The target is a Rhodococcus protein containing a TetR family regulator C-terminal domain: MSTYLAEADESVDAVLMSSAMTVLDRVSVLFDDLIDSEMDRRAAGGPSGCFSVNTALEASDDPELAVPLQQLTANLHRRLSIMADYLRAGQSSGDISCTLPPRAQAEIINGAVVGIRVAARVGSGREALRAIADGALIALKP

The starting binder is an antibody Fv: VH: QVQLVQSGAEVKKPGASVKVSCKAFGYTFTDSFIHWVRQAPGQGLEWVGWIAPLNGNTRYAQKFQGRVTMTRDTSISTAYMELSRLRSDDTAVYYCARRRFKGFFLDYSWGQGTMVTVSS VL: DIQMTQSPSSVSASVGDRVTIACQASQYISHSLNWYQQRPGKAPQLLIYKAFLLQSGVPSRFSGSGSGTDFTLTINSLQPEDFATYYCQQHYDRPSTFGGGTKLEIK

The site is mostly helical, with an acidic stretch (Asp32, Asp33, Asp36, Asp40) flanked by a hydrophobic patch (Val15, Met21, Val29) and a pair of alanines (Ala43, Ala44). Numbering is sequential along each chain. Binder residues are marked VH or VL, and unmarked residues belong to the target. All structures and outcomes come from comparing computed models, and none is measured.

## Round 1: VH 101, VL 31

VH Phe101 rests on Ala44, while VL His31 touches Val29 and hydrogen-bonds to Asp32. Evaluate VH phenylalanine 101 to tyrosine with VL histidine 31 to valine: better binder, worse binder, or equivalent?

Prediction: A far worse binder, so the starting design remains the incumbent. The variant cannot be placed reliably on the target. Losing the Asp32 bond may contribute, but the two mutations cannot be separated.

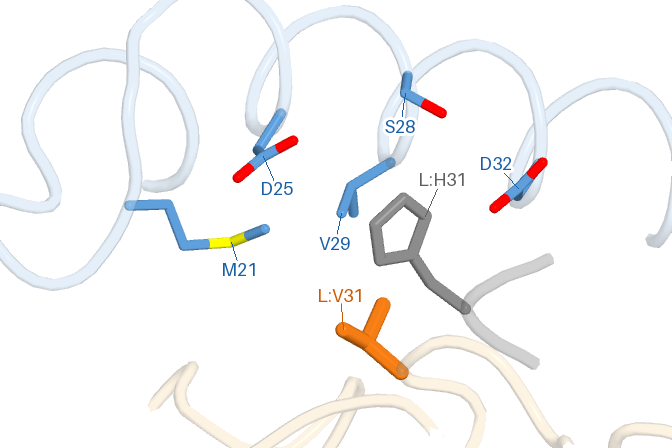
VL histidine 31 to valine near Val29 and Asp32, with the old side chain gray, the new one orange and target residues blue. Only one of the repeated predictions is pictured each time, with dashes for its possible hydrogen bonds; the text goes by what most predictions agree on, which may be fewer bonds.

## Round 2: VH 103, VL 94

VH Gly103 grazes Asp9, Ser11 and Asp33. VL Arg94 forms a salt bridge with Asp40 but sits near the positive Arg126. What do VH glycine 103 to proline and VL arginine 94 to glutamate do to affinity?

Prediction: They raise it greatly, and both carry forward. VH Pro103 packs against Ser37, while VL Glu94 has no stable contact. New salt bridges join VH Arg100 to Glu7 and VL Lys50 to Asp33, although VH Phe104 leaves Val15 and Val29. A stiffer CDR-H3, relief of the repulsion with Arg126, or both could explain the gain.

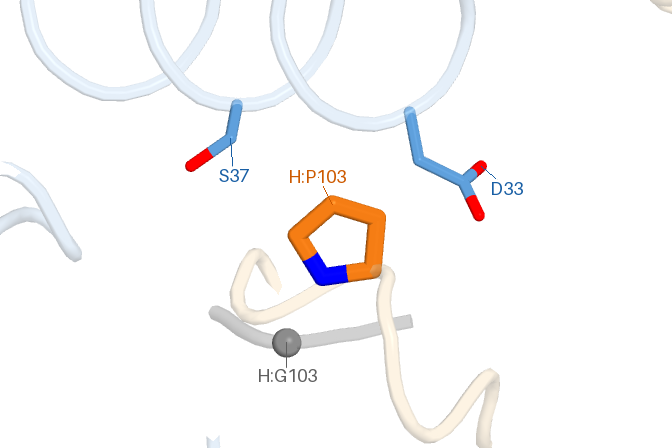
VH glycine 103 to proline, superimposed beside Asp33 and Ser37.

## Round 3: VH 99, VL 30

VH Arg99 in CDR-H3 forms a salt bridge with Asp40, and VL Ser30 in CDR-L1 hydrogen-bonds to Asp32. Would VH arginine 99 to serine with VL serine 30 to aspartate make the binder better?

Prediction: Probably not; it looks far worse, and no dependable pose emerges. Removing a positive charge and adding a negative one probably suits this acidic surface poorly.

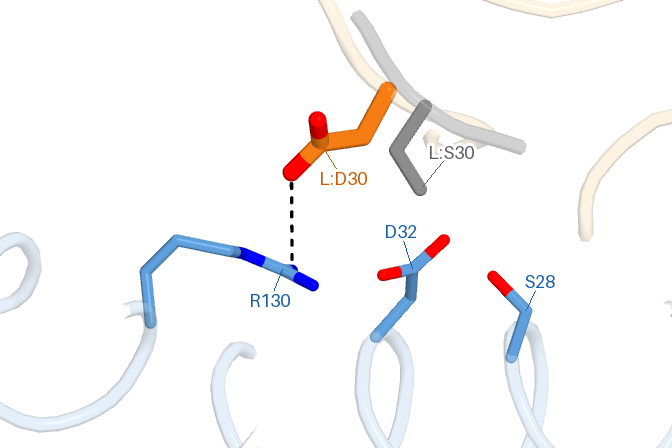
VL serine 30 to aspartate near Ser28, Asp32 and Arg130.

## Round 4: VH 57, VL 31 and 53

VH Asn57 hydrogen-bonds to the Ala43 backbone, VL His31 contacts Val29 and Asp32, and VL Leu53 lies against Met21. Imagine the incumbent with VH asparagine 57 to serine, VL histidine 31 to aspartate and VL leucine 53 to methionine. How would its affinity compare?

Prediction: Much lower, with no trustworthy pose to inspect. The new aspartate may repel Asp32, and serine may be too short to reach Ala43.

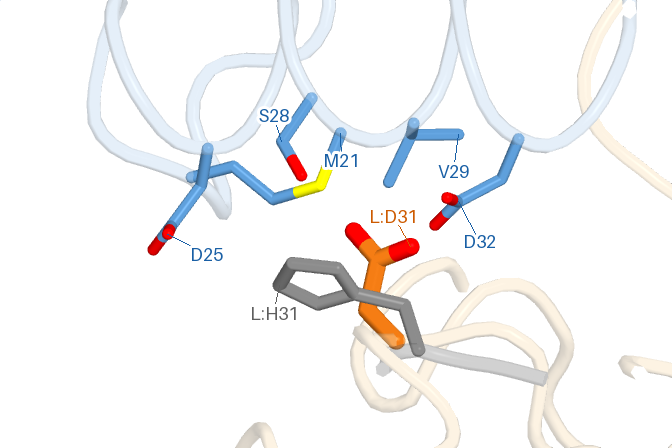
VL histidine 31 to aspartate, superimposed near Asp25, Val29 and Asp32.

## Round 5: VH 99, VL 91

VH Arg99 pairs with Asp40, whereas VL His91 in CDR-L3 only brushes Asp36. Would VH arginine 99 to histidine with VL histidine 91 to tyrosine help or hurt the interaction?

Prediction: Hurt. VH His99 scarcely reaches Asp40, and VL Tyr91 still only brushes Asp36. The bridge from VH Arg100 to Glu7 also disappears. Histidine, shorter and mostly neutral, is probably a poor substitute for arginine here.

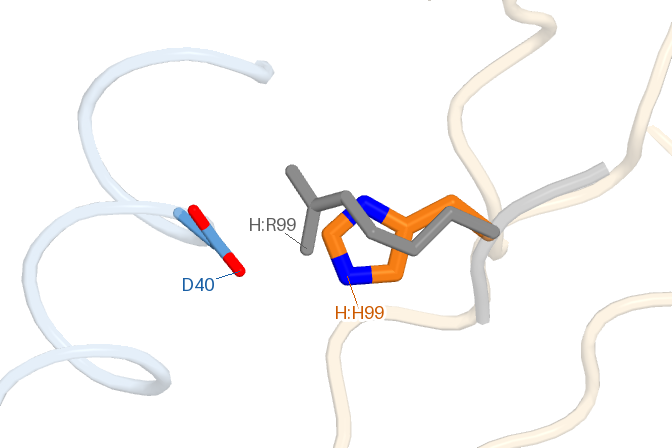
VH arginine 99 to histidine beside Asp40.

## Round 6: VH 99 and 102

In CDR-H3, VH Arg99 bridges to Asp40 and VH Lys102 leans on Tyr4. Evaluate VH arginine 99 to asparagine with VH lysine 102 to methionine: better, worse, or equivalent?

Prediction: Far worse. VH Met102 keeps the Tyr4 contact, but VH Asn99 finds no lasting partner. Every replacement of VH Arg99 so far accompanies a decline, which suggests that its salt bridge matters, although it is never mutated alone.

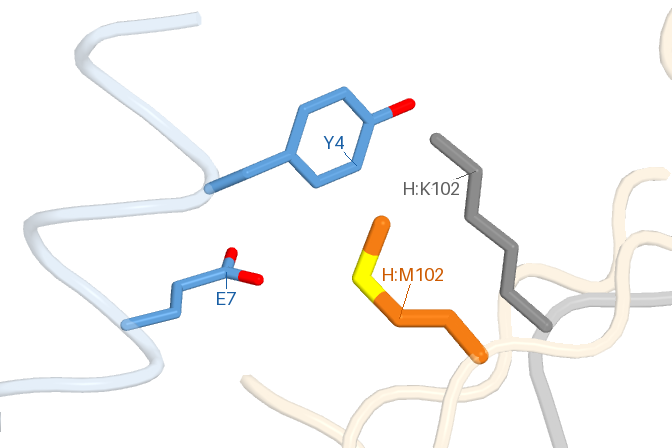
VH lysine 102 to methionine near Tyr4 and Glu7.

## Round 7: VH 101, VL 32

VH Phe101 now only skims Asp40, and VL Ser32 hardly meets Asp36. What do VH phenylalanine 101 to tyrosine and VL serine 32 to valine do to affinity?

Prediction: They raise it, and both join the incumbent. VH Tyr101 packs against Ser37, Asp40 and Arg41, hydrogen-bonding to Arg41 and the Ser37 backbone. VL Val32 meets Asp32, and VH Phe104 gains Val15, Leu30 and a backbone bond to Asp33. These additions plausibly outweigh lost contacts at VH Arg100 and VH Pro103. The same tyrosine features in round 1, so its partner mutation or the surrounding sequence seems to matter.

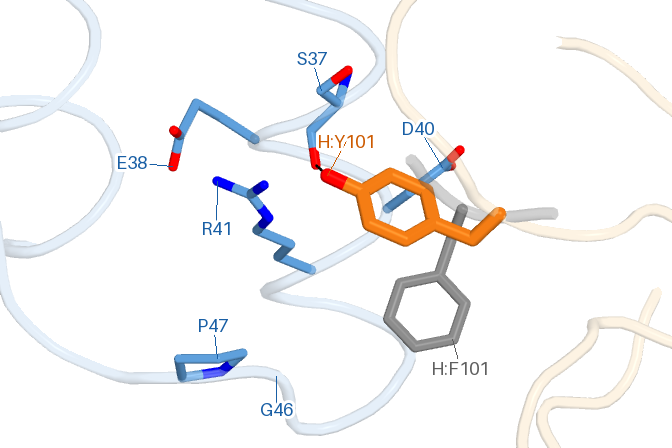
VH phenylalanine 101 to tyrosine among Ser37, Asp40 and Arg41.

## Round 8: VH 54 and 104, VL 53

VH Phe104 nestles among Ser11, Val15, Val29, Leu30 and Asp33. VH Leu54 grazes Ala44 and Gly45, and VL Leu53 grazes Met21 and Val29. Would VH leucine 54 to lysine, VH phenylalanine 104 to leucine and VL leucine 53 to phenylalanine improve the binder?

Prediction: Probably not; it looks about unchanged, and the incumbent stays. VH Leu104 keeps most of the patch but loses Val29, VL Phe53 covers Val15, Met21 and Val29, and VH Lys54 remains peripheral. The larger VL side chain may compensate for the smaller VH one.

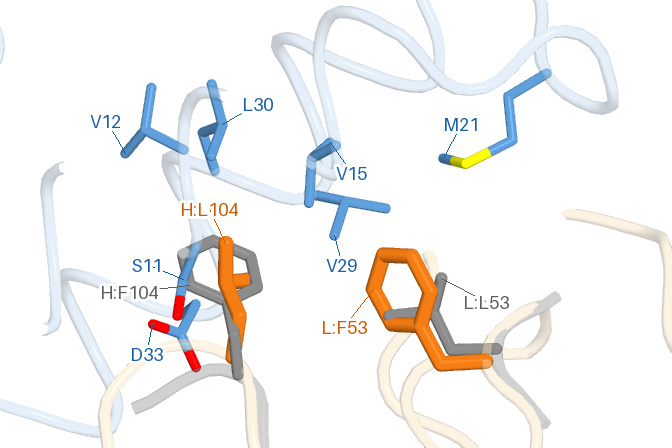
VH phenylalanine 104 to leucine and VL leucine 53 to phenylalanine around Val15, Met21 and Val29.

## Round 9: VH 104, VL 53 and 92

VH Phe104 occupies the hydrophobic patch, with VL Leu53 at its edge. VL Tyr92 rests on Arg130 and makes a backbone hydrogen bond to it. Imagine VH phenylalanine 104 to tryptophan, VL leucine 53 to isoleucine and VL tyrosine 92 to phenylalanine together. How would affinity compare?

Prediction: Lower than the incumbent's. The pose shifts, leaving VH Trp104 on Val12 alone and VL Ile53 just reaching Val15. VL Phe92 keeps the Arg130 packing without the bond. Tryptophan may be too bulky for a space that accepts phenylalanine or leucine.

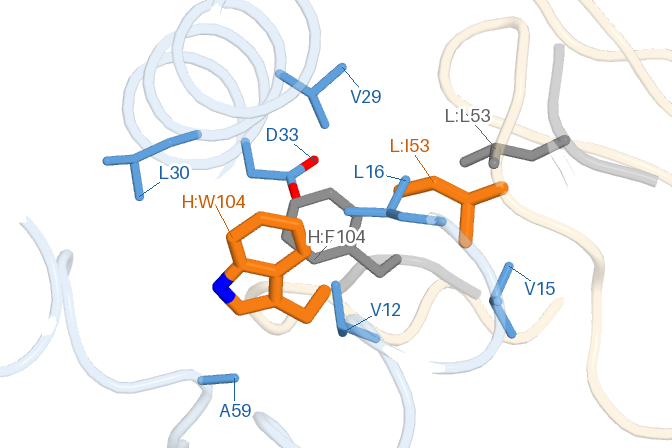
VH phenylalanine 104 to tryptophan and VL leucine 53 to isoleucine near Val12, Val15 and Val29.

## Round 10: VH 33 and 54

VH Phe33 in CDR-H1 spans Asp40, Ala43 and Ala44, while VH Leu54 lightly touches Ala44 and Gly45. Would VH phenylalanine 33 to glutamine with VH leucine 54 to phenylalanine help or hurt?

Prediction: Hurt. VH Phe54 settles on Ala44 and Gly45, but VH Gln33 retains only Ala43, and VH Asn55 and VH Asn57 lose their bonds to that residue's backbone. The ring at VH 33 may help seat the neighbouring CDR-H2.

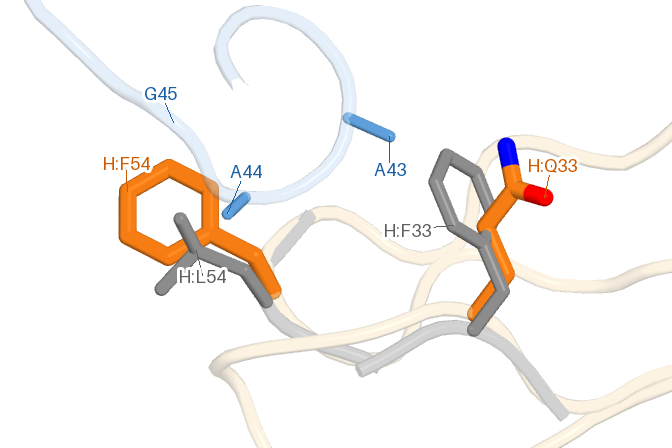
VH leucine 54 to phenylalanine and VH phenylalanine 33 to glutamine, superimposed beside Ala43, Ala44 and Gly45.

## Round 11: VH 52 and 101, VL 31

VH Ala52 touches Ala44, and VH Tyr101 engages Ser37, Asp40 and Arg41. VL His31 now rests on Val29 and hydrogen-bonds to Asp25, Ser28 and, through its backbone, Asp32. Evaluate VH alanine 52 to leucine, VH tyrosine 101 to lysine and VL histidine 31 to valine: better, worse, or equivalent?

Prediction: Better, and all three carry forward. VH Leu52 covers Ala43 and Ala44, and VL Val31 packs against Ser28 and Val29. VH Lys101 forms a salt bridge with Asp33 and hydrogen-bonds to that residue's backbone and to Ser37. Elsewhere, VL Lys50 gains a bridge to Asp32 and VL Tyr92 a bond to Asp134, while VL Ser30 loses its hydrogen bonds.

Better charge matching and fuller packing are both plausible causes. The valine from round 1 is evidently acceptable in this setting.

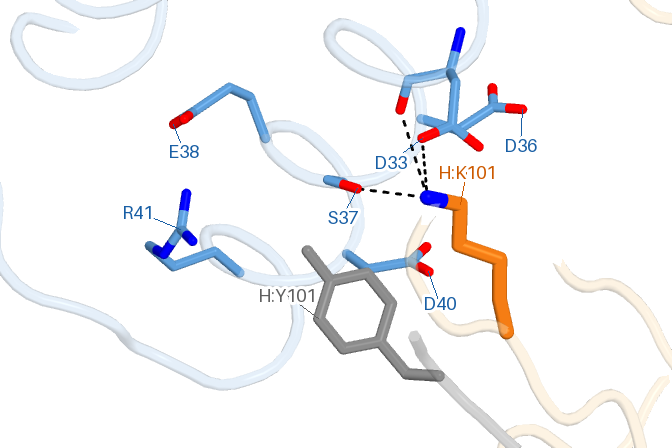
VH tyrosine 101 to lysine near Asp33, Ser37 and Asp40.

## Round 12: VH 33, VL 28

VH Phe33 lies against Asp40 and Ala43, and VL Tyr28 skims Asp134 and Leu137. What do VH phenylalanine 33 to arginine and VL tyrosine 28 to asparagine do to affinity?

Prediction: They reduce it sharply. With no reliable pose, contacts cannot explain why. Losing the VH ring is a reasonable suspect, even with a positive replacement near Asp40.

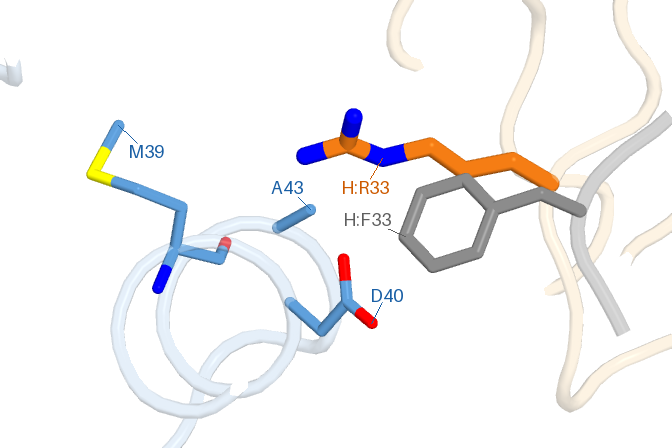
VH phenylalanine 33 to arginine, superimposed near Met39, Asp40 and Ala43.

## Round 13: VH 33 and 52, VL 92

VH Phe33 contacts Asp40 and Ala43, VH Leu52 covers the alanine pair, and VL Tyr92 holds Arg130 and Asp134. Would VH phenylalanine 33 to tyrosine, VH leucine 52 to isoleucine and VL tyrosine 92 to alanine make the binder better?

Prediction: Probably not; it looks worse. VH Tyr33 gains a hydrogen bond to Asp40 but leaves Ala43, VH Ile52 loses Ala44, and VL Ala92 merely brushes Arg126. The lost packing probably outweighs the gains, which include a bond from VL Tyr28 to Asp134.

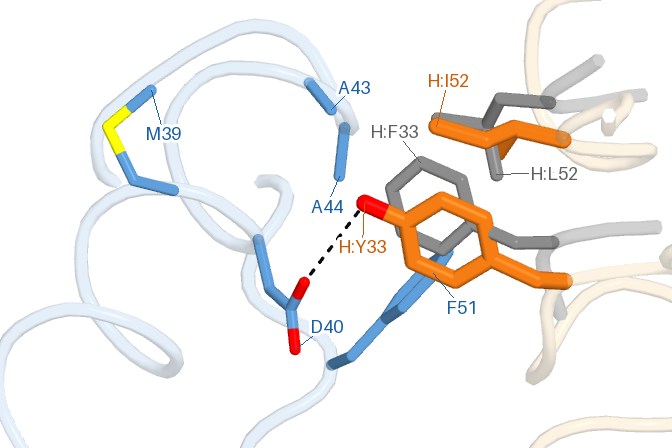
VH phenylalanine 33 to tyrosine and VH leucine 52 to isoleucine beside Asp40, Ala43 and Ala44.

## Round 14: VH 54, VL 31 and 92

VH Leu54 grazes Ala44, VL Val31 sits on Ser28 and Val29, and VL Tyr92 engages Arg130 and Asp134. Imagine VH leucine 54 to aspartate, VL valine 31 to histidine and VL tyrosine 92 to serine together. How would affinity compare?

Prediction: Much lower. VL His31 recovers its bonds to Asp25 and Ser28, VL Ser92 makes a backbone bond to Arg126, and VH Asp54 has no stable partner. The pose moves, and VH Lys101 loses its bonds to Asp33 and Ser37. As in round 13, removing the VL tyrosine may cost an anchor, though the added negative charge could also contribute.

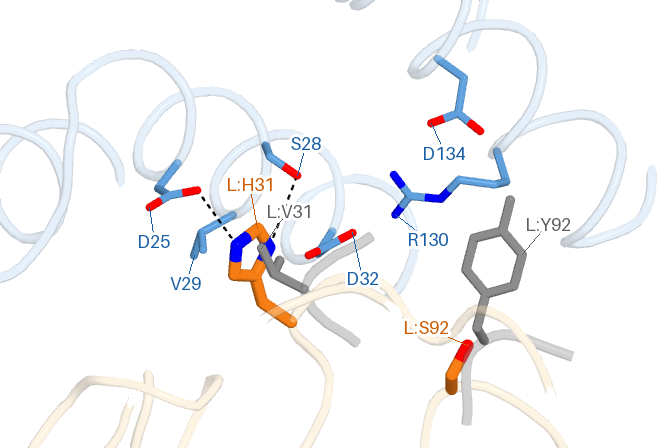
VL valine 31 to histidine and VL tyrosine 92 to serine with Asp25, Ser28, Arg130 and Asp134.

## Round 15: VH 57 and 104, VL 30

VH Asn57 bonds to the Ala43 backbone, VH Phe104 fills the hydrophobic patch, and VL Ser30 just reaches Ser28. Would VH asparagine 57 to glutamate, VH phenylalanine 104 to leucine and VL serine 30 to glycine help or hurt?

Prediction: Hurt, badly. VH Glu57 and VL Gly30 make no lasting contacts, VH Leu104 keeps only Val15, and packing thins around Asp40, Ala43 and Ala44. Since the same leucine is tolerated in round 8, the cause may be the loss of VH Asn57 or the absence of a compensating VL Phe53.

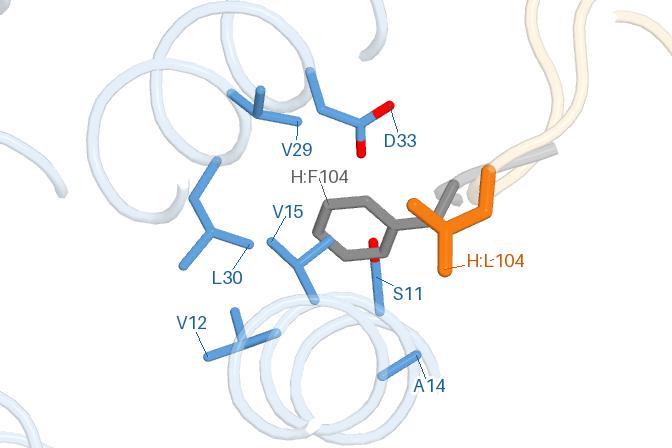
VH phenylalanine 104 to leucine among Ser11, Val15, Val29 and Leu30.

## The best design

The round 11 design is the best overall and is predicted to bind far better than the start. It carries VH Leu52, VH Lys101, VH Pro103, VL Val31, VL Val32 and VL Glu94.

Its sequence is: VH: QVQLVQSGAEVKKPGASVKVSCKAFGYTFTDSFIHWVRQAPGQGLEWVGWILPLNGNTRYAQKFQGRVTMTRDTSISTAYMELSRLRSDDTAVYYCARRRKKPFFLDYSWGQGTMVTVSS VL: DIQMTQSPSSVSASVGDRVTIACQASQYISVVLNWYQQRPGKAPQLLIYKAFLLQSGVPSRFSGSGSGTDFTLTINSLQPEDFATYYCQQHYDEPSTFGGGTKLEIK

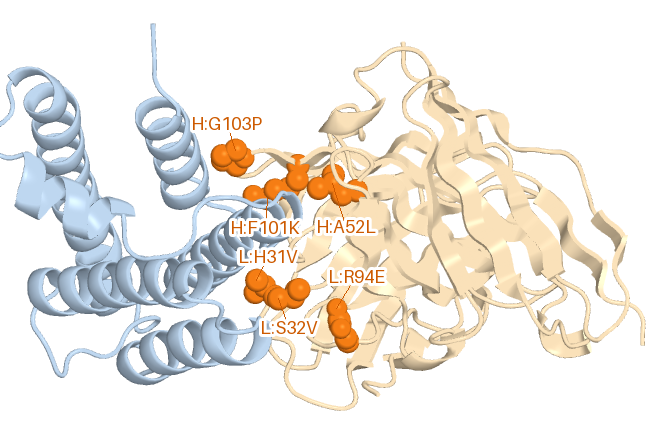
The final complex, with the target pale blue, the binder pale orange and side chains that differ from the start as orange spheres.

## What this target wants

The predictions favor well-placed positive side chains along the acidic stretch: VH Arg99 at Asp40, VH Lys101 at Asp33, and VL Lys50 at Asp32 and Asp36. Placement appears to matter, since the favored designs drop the arginine at VL 94, near Arg126, while adding proline at VH 103.

On either side, they favor fitted hydrophobic packing. VH Phe104, VL Val31 and VL Phe52 cover the patch around Val15, Met21 and Val29. VH Phe33, VH Trp50 and VH Leu52 surround the alanine pair, while VH Asn55 and VH Asn57 bond to the Ala43 backbone. VL Tyr92 offers a ring to Arg130 and a hydroxyl to Asp134.

The predictions argue against replacing VH Arg99, VH Phe33 or VH Asn57, shrinking VL Tyr92, putting tryptophan at VH 104, or placing aspartate at VL 30 or 31. Every round combines mutations, so each of these preferences remains an inference.